Side chains at the interface of a minibinder and a RelE/ParE family toxin

The target is a type II toxin-antitoxin system RelE/ParE family toxin: MTYKVILSTEVSQAIDSIHGYITTVLLSPQSAKNTVARILDGLKSLETFPEAGFDADEKIGLKINSKYPTRGKIIGQYILLYFIDQAQKTVFLSHLFHTKSDYVTLLQSKNNKNSKSSF

The starting design is a helical minibinder of 70 residues: MTLFEAGRELAKEFAKKDGKEELIDELYKVVDEAIEEYKKLGISDEEGTEEEIRKVARDFYLQFLLSRAN

Predicted complex (target, then binder):
Amino acid sequence: MTYKVILSTEVSQAIDSIHGYITTVLLSPQSAKNTVARILDGLKSLETFPEAGFDADEKIGLKINSKYPTRGKIIGQYILLYFIDQAQKTVFLSHLFHTKSDYVTLLQSKNNKNSKSSF
Amino acid sequence: MTLFEAGRELAKEFAKKDGKEELIDELYKVVDEAIEEYKKLGISDEEGTEEEIRKVARDFYLQFLLSRAN
């Protein structure tokens, strides 16, 4: 049994920004393509193993979505935040950050300014 | 043309540029499923700006690439 994995606009924009940064700032278009492919492979694994991540609510100390617990998954140098809807057999992707970023602070800032974009 | 219609057509152009023209029927299937999920989230399908259309097309194309990922 596999789950459906749905990209949010936030995660799609993050992937596009990662690709653009590596292409235009690091001048490495092949690395950009490879990095996006690795991210997509990591997202794809959630179709089969949606529960493989960790409890991100405890790690970040705040609740991103009132309906779903927040799961986290490390993909290379990025952390993915996502939700599982067991009834619909669906994974909703919420955020993608570089692991070295201050994503807890970024989440607090985004949550205050654009809370209706959360799943 | 609505936001989602324009986004789907632009995603088709991304597929052509990426050498995946023979897979456009699969792209449309994936995009139609994504549109239904966006509607469940309450995203409006009104006429969009060029920037909104481009962002939605990136969402659709990335969803298609995800469907084909290993």

The site on the target includes a strand running from Lys4 to Leu7, a helix bearing Thr9, Ser12, Ile15 and Asp16, and another helical stretch from Leu40 to Lys44. Target Gln88, Phe92 and Phe119 also take part. The binder meets this surface mainly with its second and third helices. All structures and outcomes here are computed, so statements about affinity describe the quality of a predicted interface and rest on no experiment.

Each variant is built on the running best and compared with it. Residues belong to the binder unless they are marked as the target's.

1. Lys40→Tyr and Gln63→Met. Lys40, on helix 2, hydrogen-bonds to target Gln88. Gln63, on helix 3, hydrogen-bonds to the backbone of target Val5 and Leu7 and rests against the latter. The pair is expected to reduce affinity, so the starting design remains the running best. The variant has no reliably modelled binding position. Methionine cannot reproduce an amide's hydrogen bonds to a strand, which is a plausible cause, though either substitution could be responsible.

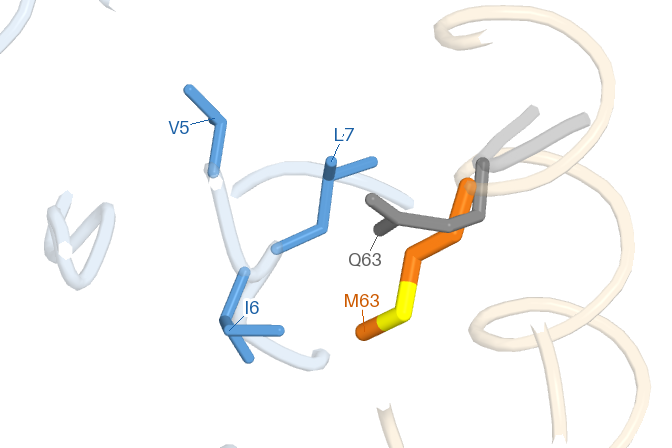
Gln63→Met beside target Val5, Ile6 and Leu7, with the old side chain in gray, the new one in orange and target residues in blue. Throughout, dashed lines are the polar contacts of just the one model drawn; a bond that most other predictions lack is treated as absent in the text.

2. Ile43→Ala. Ile43 sits in the loop after helix 2 and makes no lasting contact with the target. Shortening it is expected to enhance affinity greatly, and this variant becomes the running best. Ala43 has no stable target partner either, so its contacts do not explain the gain. A smaller side chain may let the loop or the adjoining helices settle more comfortably.

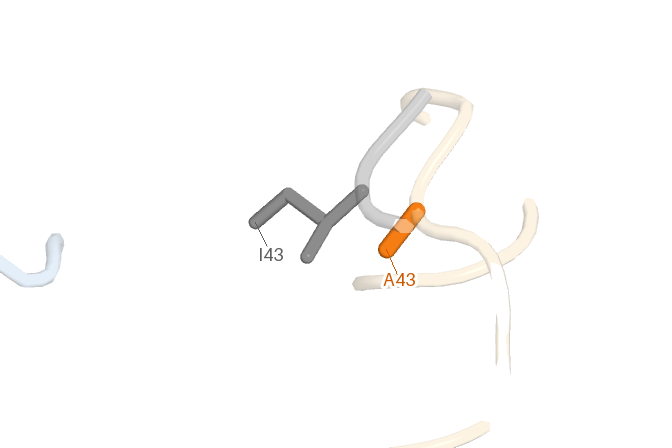
Ile43→Ala, with no target residue near enough to be drawn.

3. Ala69→Phe. Near the binder's C-terminus, Ala69 tucks against target Leu40 and Lys44. A large reduction in affinity is expected. The binder can no longer be placed with confidence, which suggests that a rigid ring is hard to accommodate where a methyl group sat.

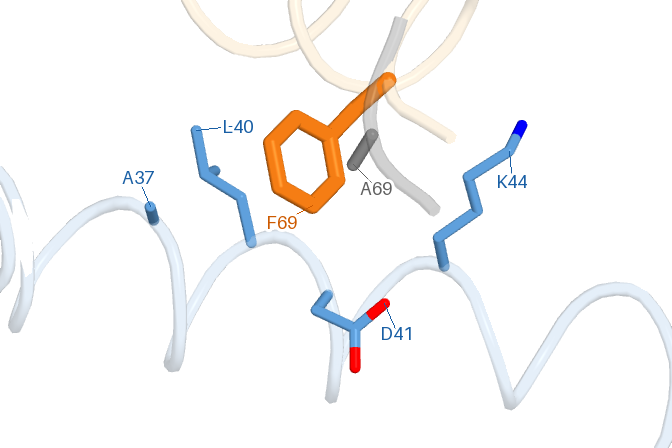
Ala69→Phe with target Ala37, Leu40, Asp41 and Lys44.

4. Leu66→Ile and Ala69→Asn. Leu66, on helix 3, nestles among target Val5, Leu7, Leu40, Leu43 and Lys44, while Ala69 meets target Leu40 and Lys44. Together the substitutions are expected to reduce affinity sharply. No dependable complex emerges. Isoleucine branches closer to the backbone than leucine, and asparagine adds bulk and polarity, so either might fit this largely nonpolar patch poorly.

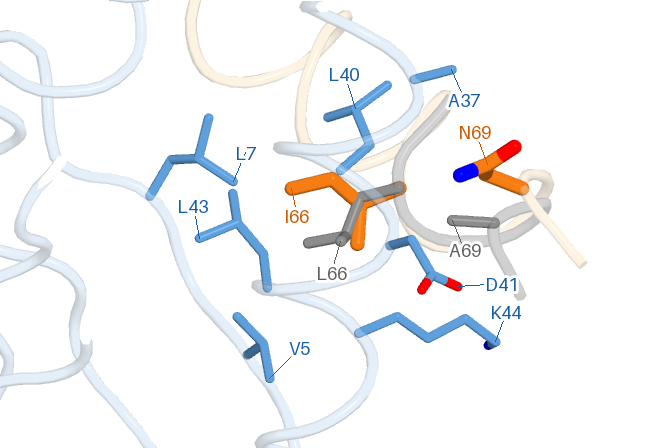
Leu66→Ile and Ala69→Asn among target Val5, Leu7, Leu40, Leu43 and Lys44.

5. Leu66→Trp and Asn70→Lys. Leu66 occupies the patch between the target's strand and helix, and the terminal Asn70 makes a backbone hydrogen bond to target Asp41. This variant is expected to reduce affinity by a wide margin. Its placement on the target is uncertain. Crowding by tryptophan seems the likelier cause, since a backbone bond need not depend on the side chain, but the two substitutions are not tested apart.

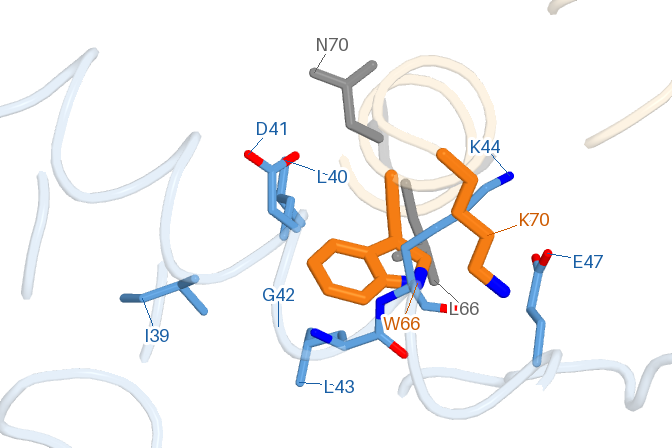
Leu66→Trp and Asn70→Lys, overlaid on the earlier design's pose, near target Leu40, Asp41, Leu43 and Lys44.

6. Leu41→Met and Asp59→Ser. Leu41, on helix 2, lies against target Phe92 and Phe119. Asp59, on helix 3, hydrogen-bonds to target Thr9 and Ser12. The combination is expected to enhance affinity, and both substitutions enter the running best. Met41 keeps the aromatic partners, Ser59 touches target Thr9 and bonds to target Ser12, and Lys55 now reaches target Gln13. Flexible methionine may fit the rings better, or losing the aspartate may spare the cost of partly burying its charge.

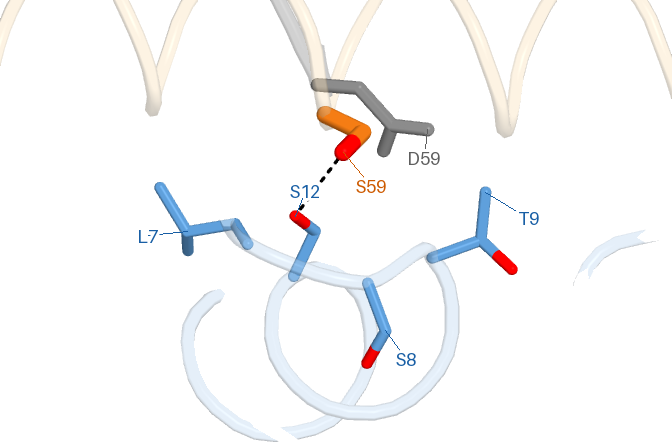
Asp59→Ser beside target Leu7, Ser8, Thr9 and Ser12.

7. Ser59→Asp and Leu62→Glu. Ser59 contacts target Thr9 and Ser12, and Leu62, a helical turn along, leans on target Ser12 and Ile15. The expected effect is a steep reduction in affinity. The model gives no trustworthy arrangement of the two proteins. Earlier designs bind in the predictions with Asp59, so suspicion falls mainly on Glu62, which would put a charge against nonpolar target Ile15.

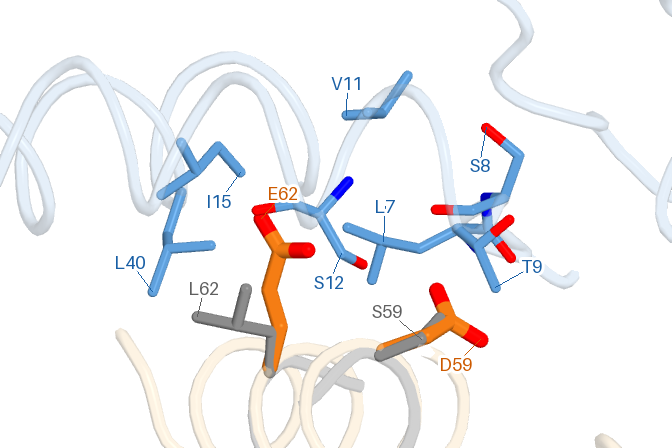
Ser59→Asp and Leu62→Glu, overlaid on the earlier design's pose, near target Thr9, Ser12 and Ile15.

8. Glu37→Gln and Met41→Pro. On helix 2, Glu37 forms a salt bridge with target Lys4 and touches target Ile6, while Met41 meets target Phe92 and Phe119. Changing both is expected to reduce affinity greatly. Gln37 still touches target Ile6 but loses the salt bridge, and Pro41 holds no steady contact. Proline also tends to disrupt helices, so lost charge pairing, lost packing and a distorted backbone could all contribute.

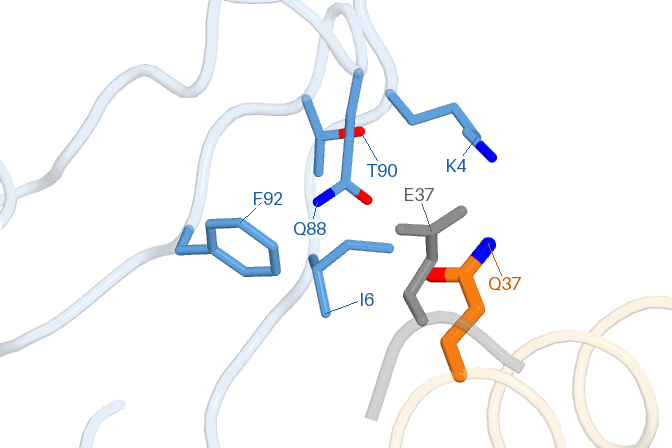
Glu37→Gln with target Lys4, Ile6, Gln88, Thr90 and Phe92.

9. Met41→Leu and Gln63→Tyr. Met41 sits against target Phe92 and Phe119, and Gln63 bonds to the backbone of target Val5 and Leu7. Affinity is expected to fall. Leu41 retains only target Phe92. Tyr63 lies along target Ile6 and Leu7 and keeps the bond to the latter, but the bond to target Val5 disappears, as does the one from Ser67 to target Lys44. A hydroxyl is probably an incomplete substitute for glutamine's amide, although the change at position 41 may share the blame.

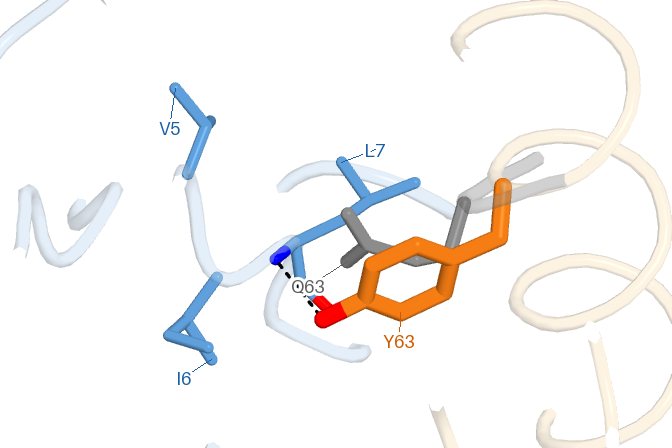
Gln63→Tyr alongside target Val5, Ile6 and Leu7.

10. Ser59→Tyr. The serine touches target Thr9 and hydrogen-bonds to target Ser12. Tyrosine here is expected to reduce affinity. It spreads over target Leu7, Ser8 and Thr9 and bonds to the backbone of target Leu7. Meanwhile Tyr38 loses its own bond to that backbone, along with its contact with target Ile6. The new ring appears to gain its contacts at the expense of a well-placed neighbor.

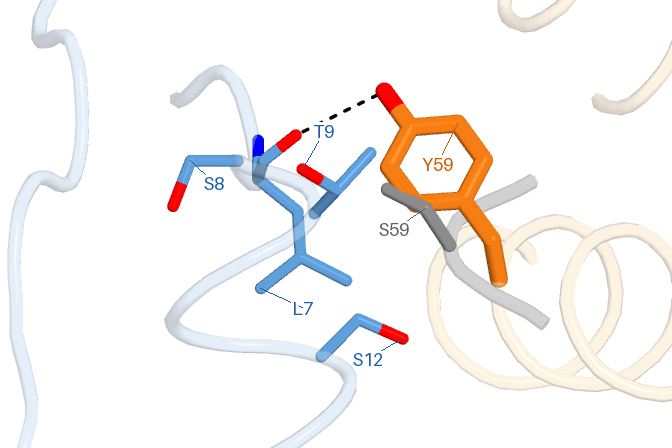
Ser59→Tyr with target Leu7, Ser8, Thr9 and Ser12.

11. Ala34→Arg. Ala34, on helix 2, only grazes target Ile6. The substitution is expected to reduce affinity severely. Arg34 presses on target Ile6 and bonds to the backbone of target Leu7, the very interactions that Tyr38 now loses. A long, charged side chain is probably a poor replacement for the tyrosine on this strand, even with an added contact between Arg58 and target Asp16.

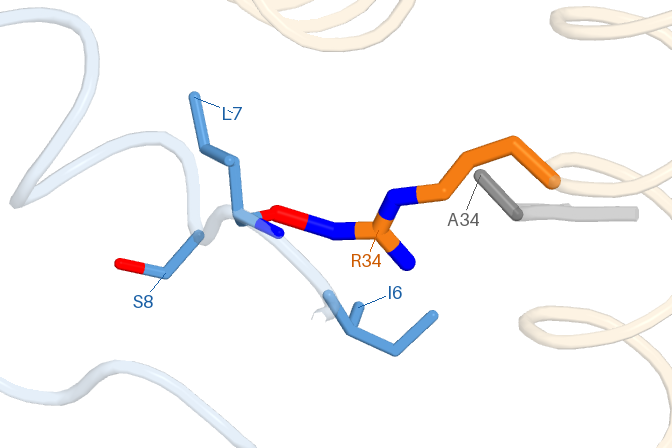
Ala34→Arg next to target Ile6, Leu7 and Ser8.

12. Tyr38→Phe and Ser67→Asp. Tyr38, on helix 2, covers target Ile6 and bonds to the backbone of target Leu7. Ser67, on helix 3, makes a backbone hydrogen bond to target Lys44. Reduced affinity is expected for the pair. Without the hydroxyl, Phe38 merely brushes the strand. Asp67 keeps its backbone bond but brings a negative charge near target Glu47, and Asn70 loses its bond to target Asp41. Both the missing hydroxyl and the repulsion are plausible costs.

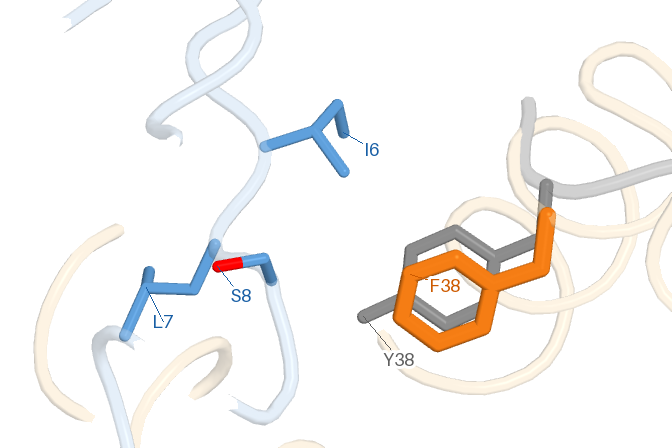
Tyr38→Phe beside target Ile6, Leu7 and Ser8.

13. Leu3→Lys and Ser59→Leu. Leu3, on helix 1, has no regular target partner, while Ser59 contacts target Thr9 and Ser12. This variant is expected to enhance affinity and takes over as the running best. Lys3 stays out of the interface. Leu59 gives up the hydrogen bond but fits against target Leu7, Thr9, Ser12 and Phe119, and Phe4 and Ala43 also come to touch target Phe119. Broader nonpolar packing is the likely benefit, though a contribution from Lys3 cannot be excluded.

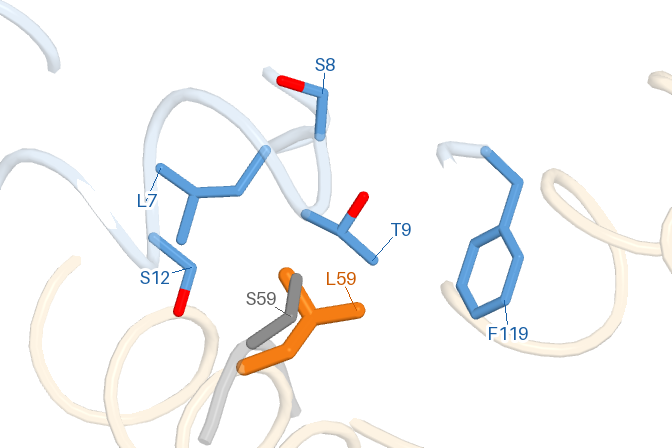
Ser59→Leu among target Leu7, Ser8, Thr9, Ser12 and Phe119.

14. Ala69→Tyr. The alanine still rests on target Leu40 and Lys44. The substitution is expected to reduce affinity. Tyr69 contacts target Ala37, Leu40, Asp41 and Lys44, with hydrogen bonds to the first and last of these, but Asn70 loses its bond to target Asp41. As with phenylalanine, the ring may force the binder's tail out of its preferred position, a cost that the new contacts do not seem to repay.

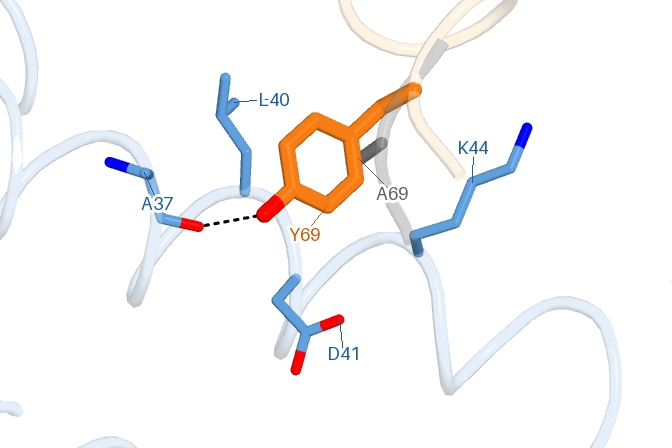
Ala69→Tyr with target Ala37, Leu40, Asp41 and Lys44.

15. Lys55→Glu. Lys55, on helix 3, makes only glancing contact with target Gln13. Reversing the charge is expected to leave affinity about the same, and the running best keeps its lysine. Glu55 hydrogen-bonds to target Gln13, but at the rim of an interface such a bond may be worth little more than the bonds to water it replaces.

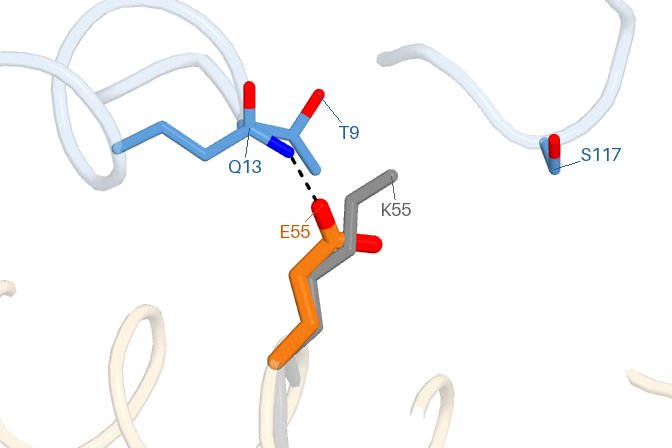
Lys55→Glu near target Thr9, Gln13 and Ser117.

16. Lys55→Ile. The same lysine, just within reach of target Gln13, becomes a branched nonpolar residue. Little change in affinity is expected, and the substitution is not carried forward. Ile55 touches target Thr9, and Gln63 picks up target Ile6. With positive, negative and nonpolar side chains faring alike, position 55 seems to contribute little.

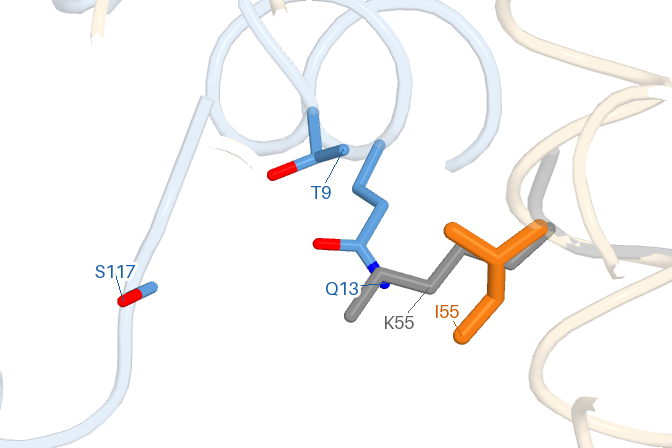
Lys55→Ile near target Thr9, Gln13 and Ser117.

17. Gln63→Tyr and Asn70→Gln. Gln63 bonds to the backbone of target Val5 and Leu7, and Asn70 has its backbone bond to target Asp41. The two substitutions are expected to reduce affinity. Gln70 preserves its bond, whereas Tyr63 again keeps the bond to target Leu7 and misses target Val5. Phe4 and Ala43 also part from target Phe119, and Leu59 from target Thr9. The resemblance to variant 9 points toward Tyr63, although neither variant isolates it.

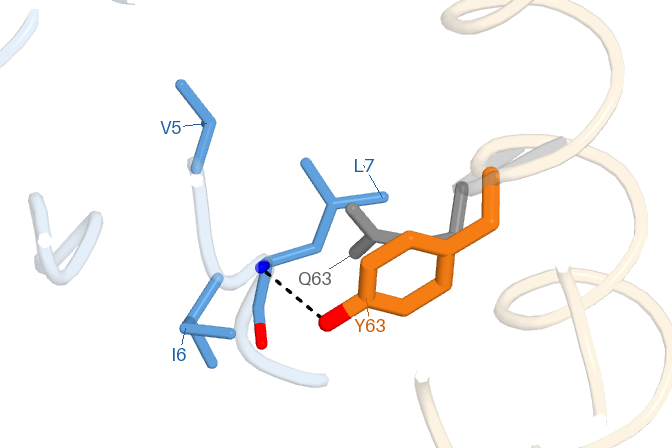
Gln63→Tyr against target Val5, Ile6 and Leu7.

18. Val30→Thr and Lys40→Tyr. Both lie on helix 2, where Val30 has no persistent target contact and Lys40 now only skims target Gln88. Affinity is expected to drop greatly. No convincing bound structure is predicted, and the old contacts do not account for so large an effect. Threonine might disturb the binder's own packing, or Tyr40, also present in variant 1, might be poorly tolerated.

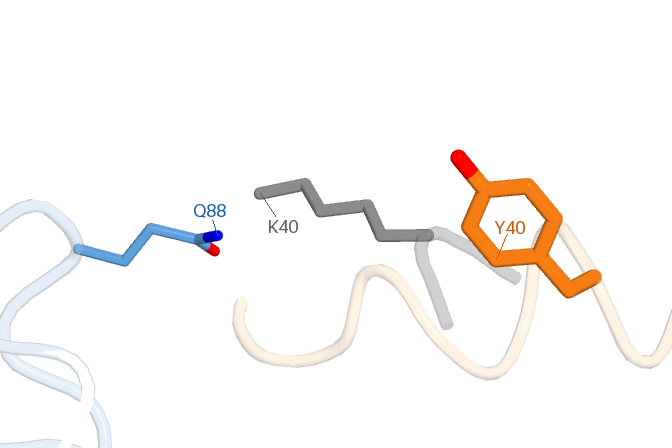
Lys40→Tyr, overlaid on the earlier design's pose, near target Gln88.

19. Leu59→Lys and Leu65→Arg. On helix 3, Leu59 meets target Leu7, Thr9, Ser12 and Phe119, and Leu65 lies against target Leu40. Affinity is expected to stay roughly level, so the running best is unchanged. Lys59 runs along target Leu7, Ser8, Thr9 and Ser12, with hydrogen bonds to the last two, and Arg65 still touches target Leu40. The long hydrocarbon stems may stand in for leucine, while the new bonds may offset the loss of contact between target Phe119 and binder positions 4, 43 and 59.

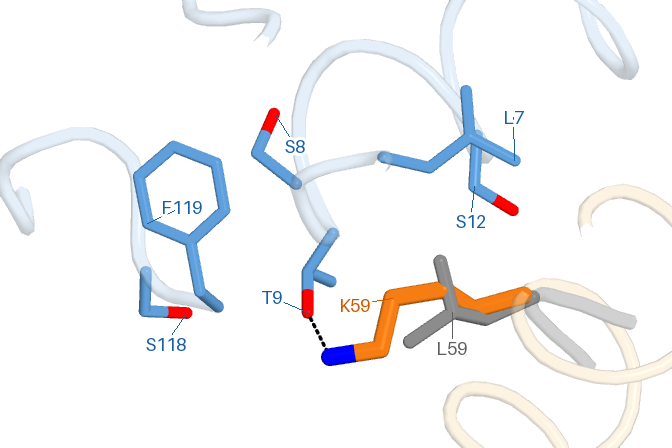
Leu59→Lys with target Leu7, Ser8, Thr9, Ser12 and Phe119.

The best design overall is variant 13, which differs from the start by Leu3→Lys, Leu41→Met, Ile43→Ala and Asp59→Leu. Its interface is modelled with confidence, and these substitutions together are expected to enhance affinity greatly.

Its sequence is: MTKFEAGRELAKEFAKKDGKEELIDELYKVVDEAIEEYKKMGASDEEGTEEEIRKVARLFYLQFLLSRAN

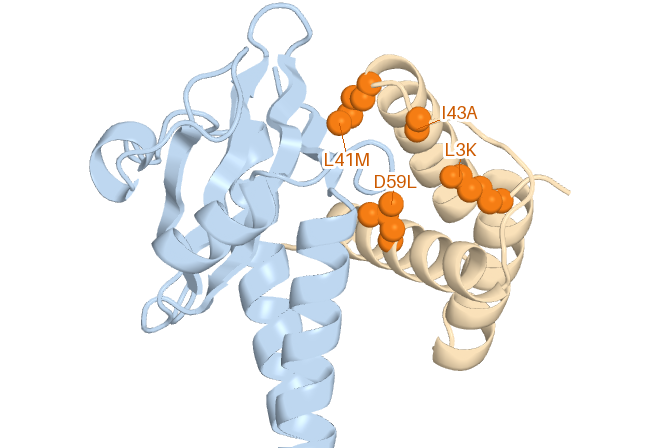
The final complex, with the target in pale blue, the binder in pale orange and the side chains that differ from the start as orange spheres.

Along the target's strand, the predictions favor side chains that can hydrogen-bond to exposed backbone. Gln63 offers an amide to target Val5 and Leu7, and Tyr38 offers a hydroxyl to target Leu7 while its ring covers target Ile6. Beside them, Glu37 pairs with target Lys4. A small residue at position 34 appears to leave Tyr38 the room it needs.

Elsewhere they favor nonpolar side chains of modest size: Leu62 against target Ile15, Leu66 among target Val5, Leu40 and Leu43, and Met41 against target Phe92. Alanine is preferred at positions 43 and 69, and both preferences are supported by single substitutions. Position 59 does well with leucine, or with lysine when paired with Arg65, and position 55 accepts varied chemistry.

The predictions disfavor aromatic rings at position 69 and large side chains at 34 or 59 that compete with Tyr38. On the less direct evidence of paired substitutions, they also argue against reshaping Leu66, replacing Gln63, putting tyrosine at 40 or proline at 41, and placing acidic residues at 62 or 67. On this target, an added contact is unlikely to improve predicted affinity if it displaces an existing hydrogen bond to the strand.